Interviewer: The target is an antitoxin Xre/MbcA/ParS-like toxin-binding domain-containing protein from Burkholderiaceae: MAKAHDSGKTPLSAQDEVPAEVMEALVALVQRMVAESGDPIGFDARQWLNRWLRGPVPALGGRLPVEFLHTPDGVVQITRILAGMQTGAYQ

The starting design is a 94-residue minibinder: SARVERLASLIAIYLEKVEKGEKMSGEEFLDKTDGILQLLAEIAEKNLKEVVKLVKEKAPGVSEKKIEKFVRKKHAEAKELYPAFAEEEAAAAQ

Here is the predicted structure of the unmutated complex.
């Protein structure tokens, strides 16, 4: 009865796609972090983030960060992980 | 252990660059700090003294106080960021 109308669609691409608002927020975060703590010259935050989101992470049980971006709790977790990369030697 | 040695090597390289005022590319900065966080998430608190000792041996130009502050702060952050590891450690301790 509660069958969704997603037959014939590409469920894997839906799992791999990041909601536009989430993606833009993450790009802005990463760009700010590099501007504050690294060398922003020549850095492409969207390109880096697209690759990072789709790389297996052992600390996440081998899952891809992109898998977490389909729930609010997962978005919070990924956002915190990214923000944690900034803290350190440039405090 | 090989994991602790690899972690200490990464931290030593990172802190030496910071001490010299050398900036990393945005990609290298993110990739290196991500690697450090992930390895620290896997390390139990009891092993942090060994990590600090090894970092000091590999980066003698960085004070032990700075090394310990960095390692302990980032370890606490890594455990919060990756709670699956923290929950597994808590369950094993019970």
């Amino acid at each position: 009865m509660a069958k969704a109308h997603d037959s014939g669609k590409t469920p894997l691409s839906a799992q791999d796609e990041v909601p536009a608002e989430v993606m833009e927020a993450l790009v802005a975060l990463v760009q700010r972090m590099v501007a504050e703590s690294g060398d922003p010259i020549g850095f492409d935050a969207r390109q880096w983030l697209n690759r990072w989101l789709r790389g297996p992470v052992p600390a996440l049980g081998g899952r891809l960060p992109v898998e977490f971006l389909h729930t609010p709790d997962g978005v919070v977790q990924i956002t915190r992980i990214l923000a944690g990369m900034q803290t350190g030697a440039y405090q | 252990s090989a994991r602790v040695e690899r972690l200490a090597s990464l931290i030593a390289i990172y802190l030496e660059k910071v001490e010299k005022g050398e900036k990393m590319s945005g990609e290298e900065f993110l990739d290196k700090t991500d690697g450090i966080l992930q390895l620290l998430a896997e390390i139990a608190e009891k092993n942090l003294k060994e990590v600090v000792k090894l970092v000091k041996e590999k980066a003698p130009g960085v004070s032990e106080k700075k090394i310990e502050k960095f390692v302990r702060k980032k370890h606490a952050e890594a455990k919060e960021l990756y709670p699956a590891f923290a929950e597994e450690e808590a369950a094993a301790a019970q």

How does it sit?

Designer: Every structure and outcome here is computed, not measured. The binder's helix 2 lays Leu30 against target Val34, Phe43 and Trp48, while its Asp31 and Asp34 hydrogen-bond to target Trp48 and Trp52. Binder Met24 and Gly26 pair backbones with target Asp39. From helix 4, Lys74 bonds to target Gly84 and Thr87, and further along, Leu81 and Tyr82 cover target Ile81. This is the template until a trial improves on it.

Interviewer: Would a variant with K23E, L30Q, L37I and K74R bind better or worse?

Designer: Far worse, by prediction, with no reliable pose. The mutations can't be separated, but I suspect L30Q, which puts a polar amide against the hydrophobic patch of target Val34, Phe43 and Trp48.

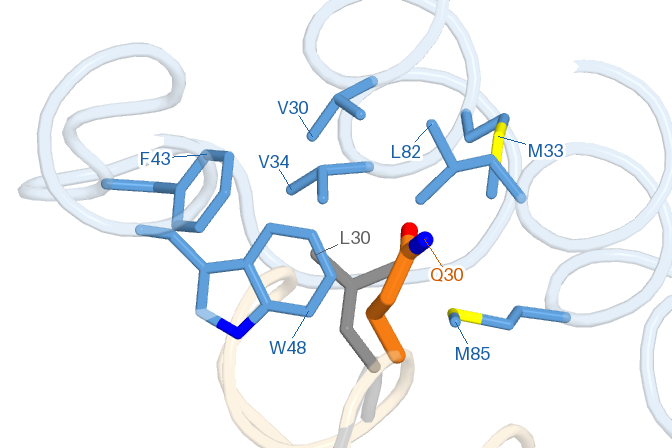
L30Q laid onto the earlier pose near target Val34, Phe43 and Trp48, with the old side chain gray, the new orange and target residues blue. Throughout, dashed lines are the polar contacts of just the one model drawn; a bond that most other predictions lack is treated as absent in the text.

Interviewer: Does M24L with E27N gain or lose affinity?

Designer: It gains predicted affinity and becomes the template. Leu24 keeps the loop's backbone bond to target Asp39. Position 27 in helix 2 trades a salt bridge with target Arg51 for packing on Phe43. A shorter, neutral side chain may suit that aromatic surface, though either mutation could be responsible.

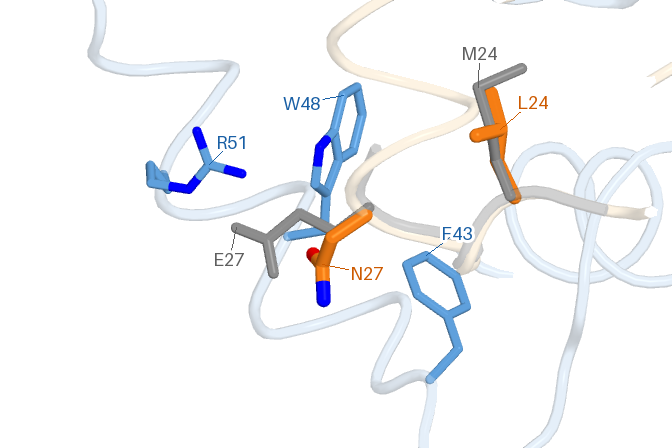
E27N and M24L with target Phe43, Trp48 and Arg51.

Interviewer: Are F29Y, E77K, L81V and Y82F together favourable or unfavourable?

Designer: Favourable in the model, so all are carried forward. Tyr29 stays on target Ser37, Lys77 rests on Gly84, which glutamate only grazed, and the smaller Val81 still covers Arg80 and Ile81. Phe82, lacking the hydroxyl, adds target Val57 to its nonpolar neighbours. Binder Lys74 also gains a bond to target Met85's backbone. The fit may be snugger, but no single mutation gets the credit.

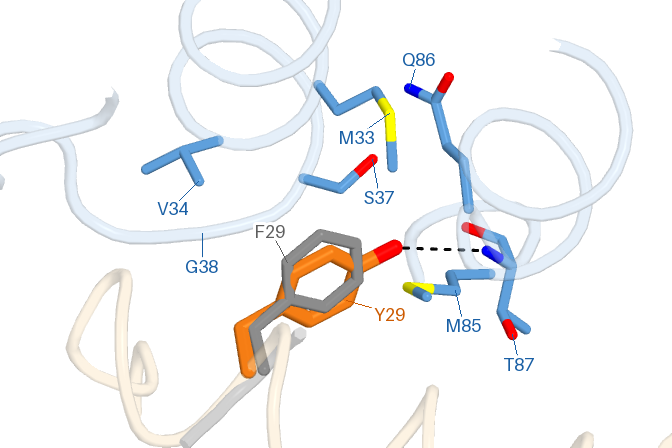
F29Y with target Ser37, Gly38, Gln86 and Thr87.

Interviewer: True or false: K23N with K74N would favour binding.

Designer: False; predicted binding weakens. Binder Lys23 lay against target Gly38 and Asp39, whereas asparagine only brushes Asp39. Asn74 still touches target Thr87 but loses lysine's bonds to the Gly84 and Met85 backbone, probably because it is too short.

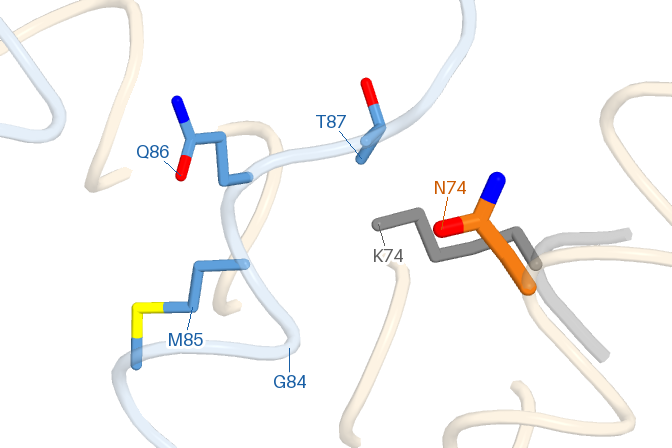
K74N with target Gly84, Met85 and Thr87.

Interviewer: Does V81F bind better or worse than the template?

Designer: Much worse, the model says. The ring keeps target Arg80 and Ile81 and adds Gly84, but binder Leu37 and Lys77 both lose Gly84, and Leu37 loses Met85 too. I infer that bulk here crowds the neighbours off the target helix.

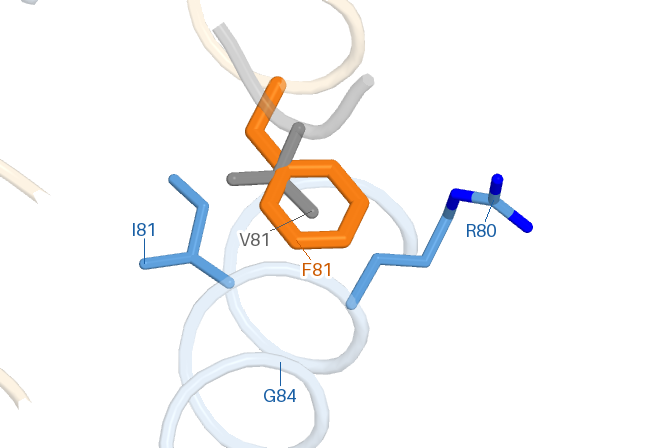
V81F with target Arg80, Ile81 and Gly84.

Interviewer: Do N27E, K32L, K77Q and F82Y gain or lose affinity?

Designer: Neither; predicted affinity is about level, and the template stays. Glu27 and Gln77 sit more loosely on target Phe43 and Gly84, respectively. Position 32 has no lasting contact either way, and Tyr82 keeps phenylalanine's partners, suggesting either ring fits.

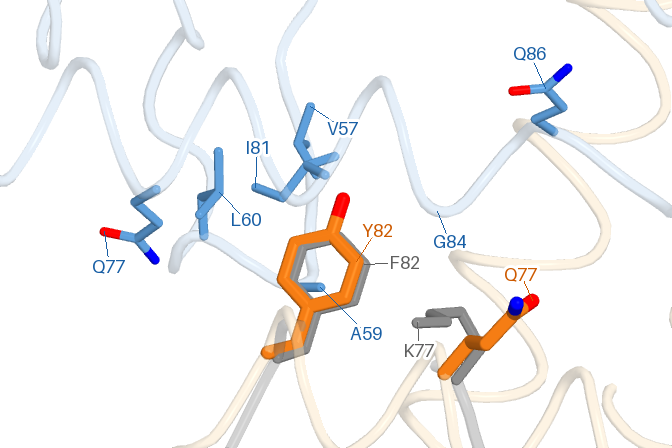
F82Y and K77Q with target Val57, Ala59, Ile81 and Gly84.

Interviewer: Are L15Y, Q38R, E42H and F82L favourable or unfavourable?

Designer: Strongly unfavourable, as computed. Binder position 15 stays off the interface, 42 stays marginal, and Arg38 touches target Val57 as glutamine did. Leu82 keeps target Ile81 but loses Val57, Ala59 and Leu60, so spanning that patch may take a ring. Binder Lys74 also loses its bond to target Gly84.

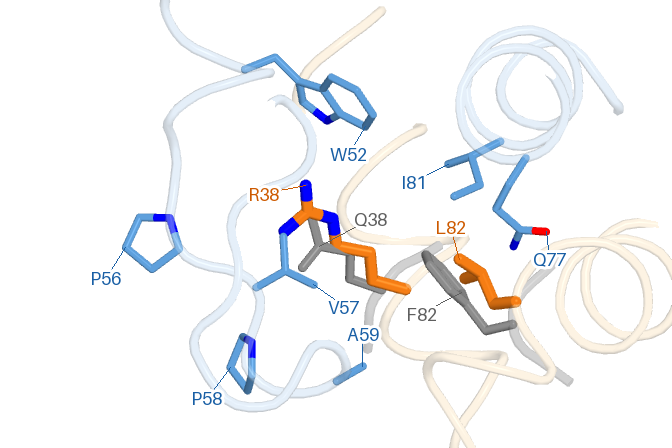
F82L and Q38R with target Val57, Ala59 and Ile81.

Interviewer: True or false: Y29V with T33V would favour binding.

Designer: False; predicted binding falls sharply. Val29 hardly reaches target Ser37, where tyrosine rested. Val33 touches target Met85 as threonine did, but binder Lys74 loses its bond there. Lost reach at 29 or the missing hydroxyl at 33 could be responsible.

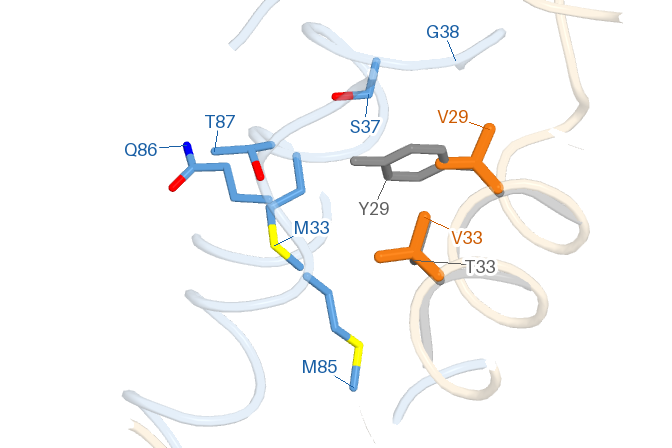
Y29V and T33V with target Ser37, Gly38 and Met85.

Interviewer: Would K74R alone bind better or worse?

Designer: Better, by prediction, and it becomes the template. Arginine keeps the bond to target Gly84's backbone and the packing on Thr87, though not the Met85 bond, while binder Tyr29 gains a hydrogen bond to Thr87. Its broad guanidinium may suit the carbonyls at this helix end. So the first trial's collapse probably came from its other mutations.

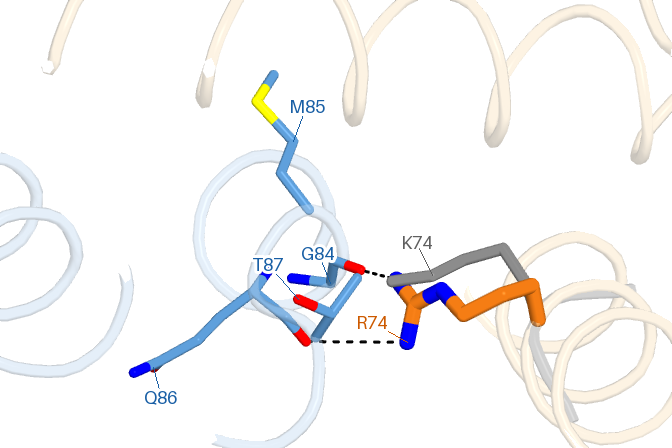
K74R with target Gly84, Met85 and Thr87.

Interviewer: Do Y29L, T33G, R74K and F82Y gain or lose affinity?

Designer: They lose predicted affinity. Leu29 touches target Val34 and Ser37 but cannot bond to Thr87. Gly33 gives up threonine's backbone bond and most of its packing with target Met85, which binder Leu37 also leaves. Tyr82 keeps its patch, and Lys74 still bonds to target Gly84 but undoes the preceding gain. Glycine may also loosen helix 2.

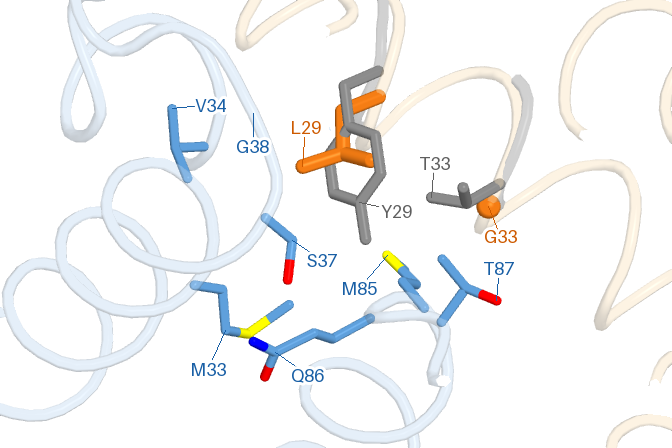
Y29L and T33G with target Val34, Ser37, Met85 and Thr87.

Interviewer: Are Y14D, D31E, R74A and V81A favourable or unfavourable?

Designer: Very unfavourable in the model. Asp14 in helix 1 loses tyrosine's bond to target Thr87, as does binder Tyr29. Glu31, though still acidic, loses target Trp48 and Arg51, suggesting that length matters. Ala74 loses steady contact, and Ala81 keeps target Ile81 but not Arg80. Too much changes to blame one mutation.

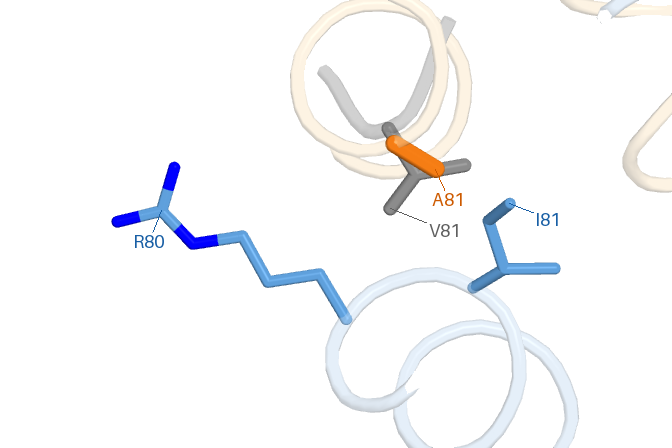
V81A with target Arg80 and Ile81.

Interviewer: True or false: E42Q, R74A, K77H and F85M would favour binding.

Designer: False; the predicted loss is large. Ala74 cannot bond to target Gly84, and binder Tyr14 slips off Thr87. Met85 in the binder's helix 5 leaves target Ala59 for Leu60, Phe68 and Gln77, suggesting a shifted pose. His77 stays on target Gly84, and position 42 loses only a glancing contact.

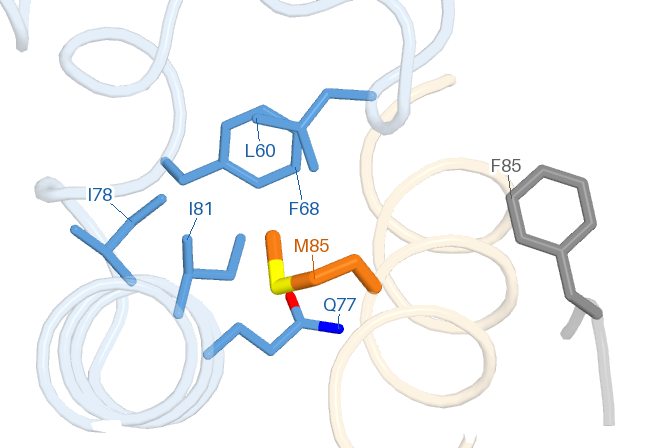
F85M with target Leu60, Phe68 and Gln77, the old binder laid onto the new pose.

Interviewer: Does Y29L alone bind better or worse?

Designer: Neither; the prediction is about the same, so tyrosine stays. Leucine keeps target Ser37 but loses Gly38 and the Thr87 bonds, and binder Thr33 loses its bond to target Met85. Binder Tyr14 and Val18 pick up target Ala89, perhaps compensating. Tyrosine's hydrogen bonds look dispensable.

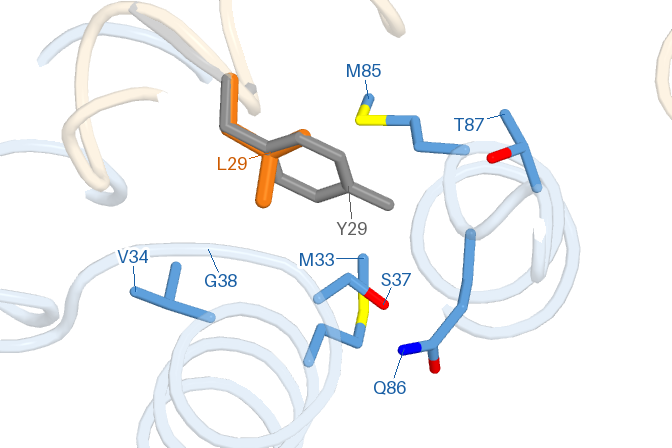
Y29L with target Ser37, Gly38 and Thr87.

Interviewer: Does R74S with K77T gain or lose affinity?

Designer: It loses affinity, as modelled. Thr77 stays on target Gly84 and adds a bond to Thr87, but Ser74 loses arginine's bond to Gly84. Binder Tyr14 and Tyr29 also lose bonds to target Thr87. Again, a short residue at 74 seems unable to anchor this region.

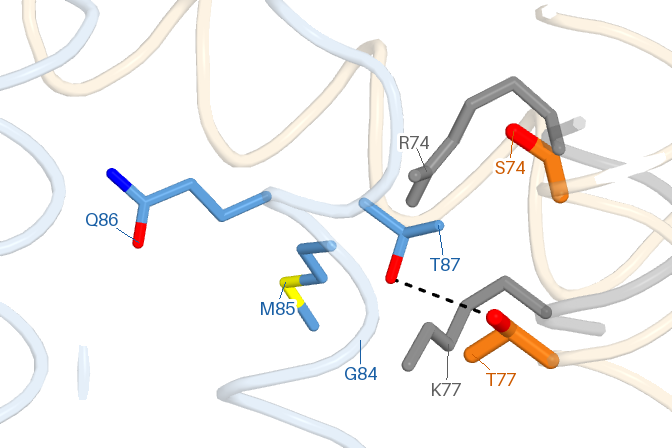
R74S and K77T with target Gly84 and Thr87.

Interviewer: Is K23L favourable or unfavourable?

Designer: Neither; it looks neutral in the model and isn't kept. The loop residue moves from target Asp39 to Gly38. A positive charge here seems unnecessary, which points to K74N in the earlier asparagine pair.

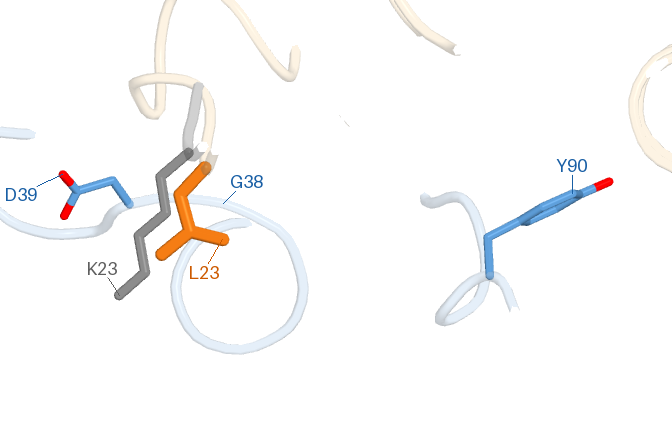
K23L with target Gly38 and Asp39.

Interviewer: True or false: G26R, V81Y, F82N and F85V would favour binding.

Designer: False; the prediction is far worse, without a trustworthy pose. Plausibly, arginine crowds the backbone pairing with target Asp39, and tyrosine overfills position 81 as phenylalanine seemed to. The other mutations remove both rings from target Ala59.

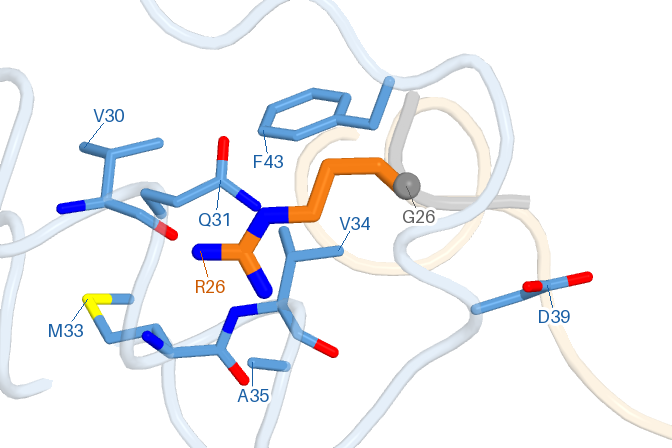
G26R laid onto the earlier pose near target Val34, Asp39 and Phe43.

Interviewer: Would S25P, L30V, L37K and F82R bind better or worse?

Designer: Far worse, as computed, and the pose is uncertain. Valine may fall short of target Phe43 and Trp48, and proline could distort the loop beside Asp39. Lys37 and Arg82 bring charges to nonpolar sites at target Met85 and Ile81. Any of these might contribute.

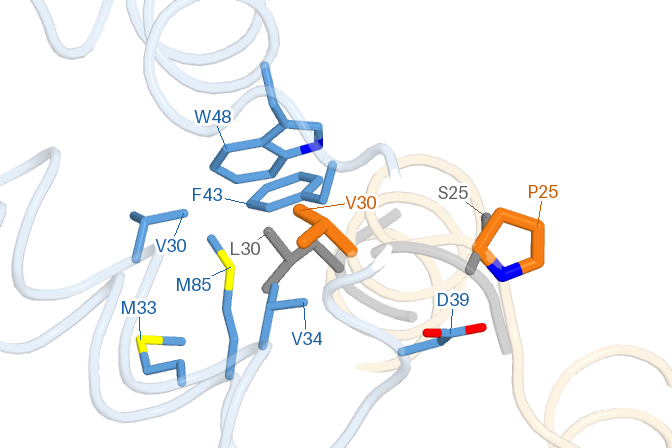
L30V and S25P laid onto the earlier pose near target Asp39, Phe43 and Trp48.

Interviewer: Does E22V with G26V gain or lose affinity?

Designer: It loses a great deal of predicted affinity, and no dependable pose emerges. Binder Glu22 had no stable target contact, so G26V is the likelier cause. Glycine probably lets the start of helix 2 approach target Asp39 more closely than a side chain allows.

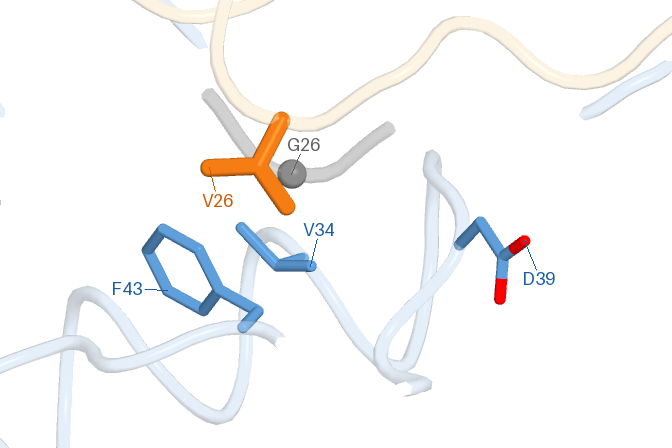
G26V laid onto the earlier pose near target Val34, Asp39 and Phe43.

Interviewer: Is L37V with Q38L favourable or unfavourable?

Designer: Strongly unfavourable, by prediction. Leu38 settles on target Val57, which glutamine only skimmed, but Val37 loses target Met85 and scarcely reaches Gly84. Binder Arg74 gains a bond to target Thr87, while Tyr14 and Tyr29 lose bonds there. Shortening position 37 may leave a gap, though the pair isn't separated.

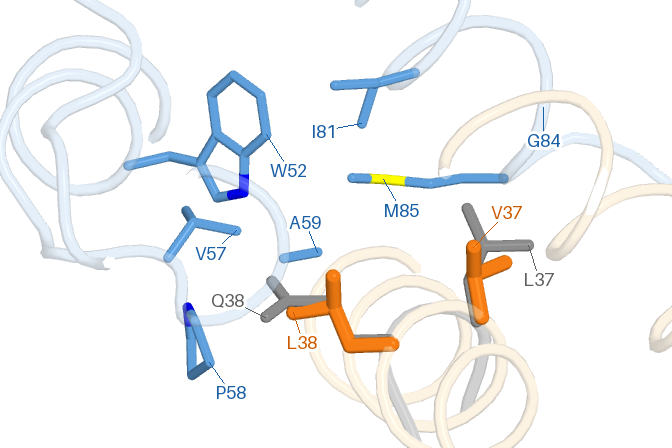
L37V and Q38L with target Val57, Gly84 and Met85.

Interviewer: Which design comes out best?

Designer: The one carrying M24L, E27N, F29Y, K74R, E77K, L81V and Y82F. It is predicted to bind far better than the start, with a confidently modelled interface.

Its sequence is: SARVERLASLIAIYLEKVEKGEKLSGNEYLDKTDGILQLLAEIAEKNLKEVVKLVKEKAPGVSEKKIEKFVRKRHAKAKEVFPAFAEEEAAAAQ

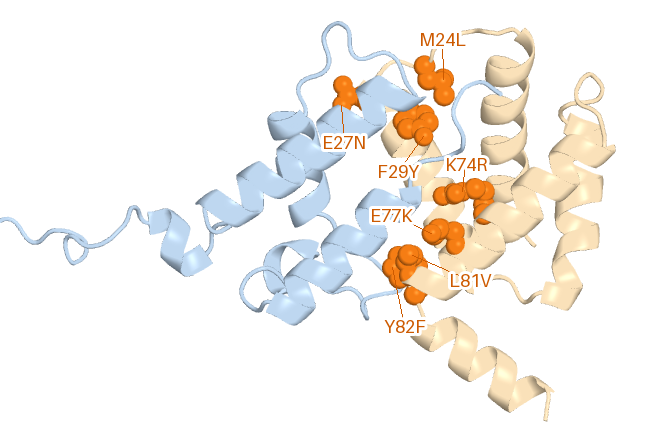
The final complex, target pale blue and binder pale orange, with side chains that differ from the start as orange spheres.

Interviewer: So what does this target want from a binder?

Designer: The predictions favour leucine at binder positions 30 and 37, against the target's Val34, Phe43 and Trp48 patch and its Gly84 and Met85. They favour glycine at 26 for backbone pairing with target Asp39, and Asp31, Thr33 and Asp34 bonding to target Trp48, Met85 and Trp52, respectively. Position 74 wants a long hydrogen-bond donor, preferably arginine, for target Gly84's backbone. Around target Ile81, compact valine suits 81 and an aromatic ring suits 82. Positions 23 and 29 tolerate leucine.

They disfavour side chains at 26, bulk at 81, short residues at 74, and shortened or polar replacements at 30, 37 and 82. The evidence is firmest for arginine at 74 and against phenylalanine at 81; the other preferences are inferred from contacts and combined mutations.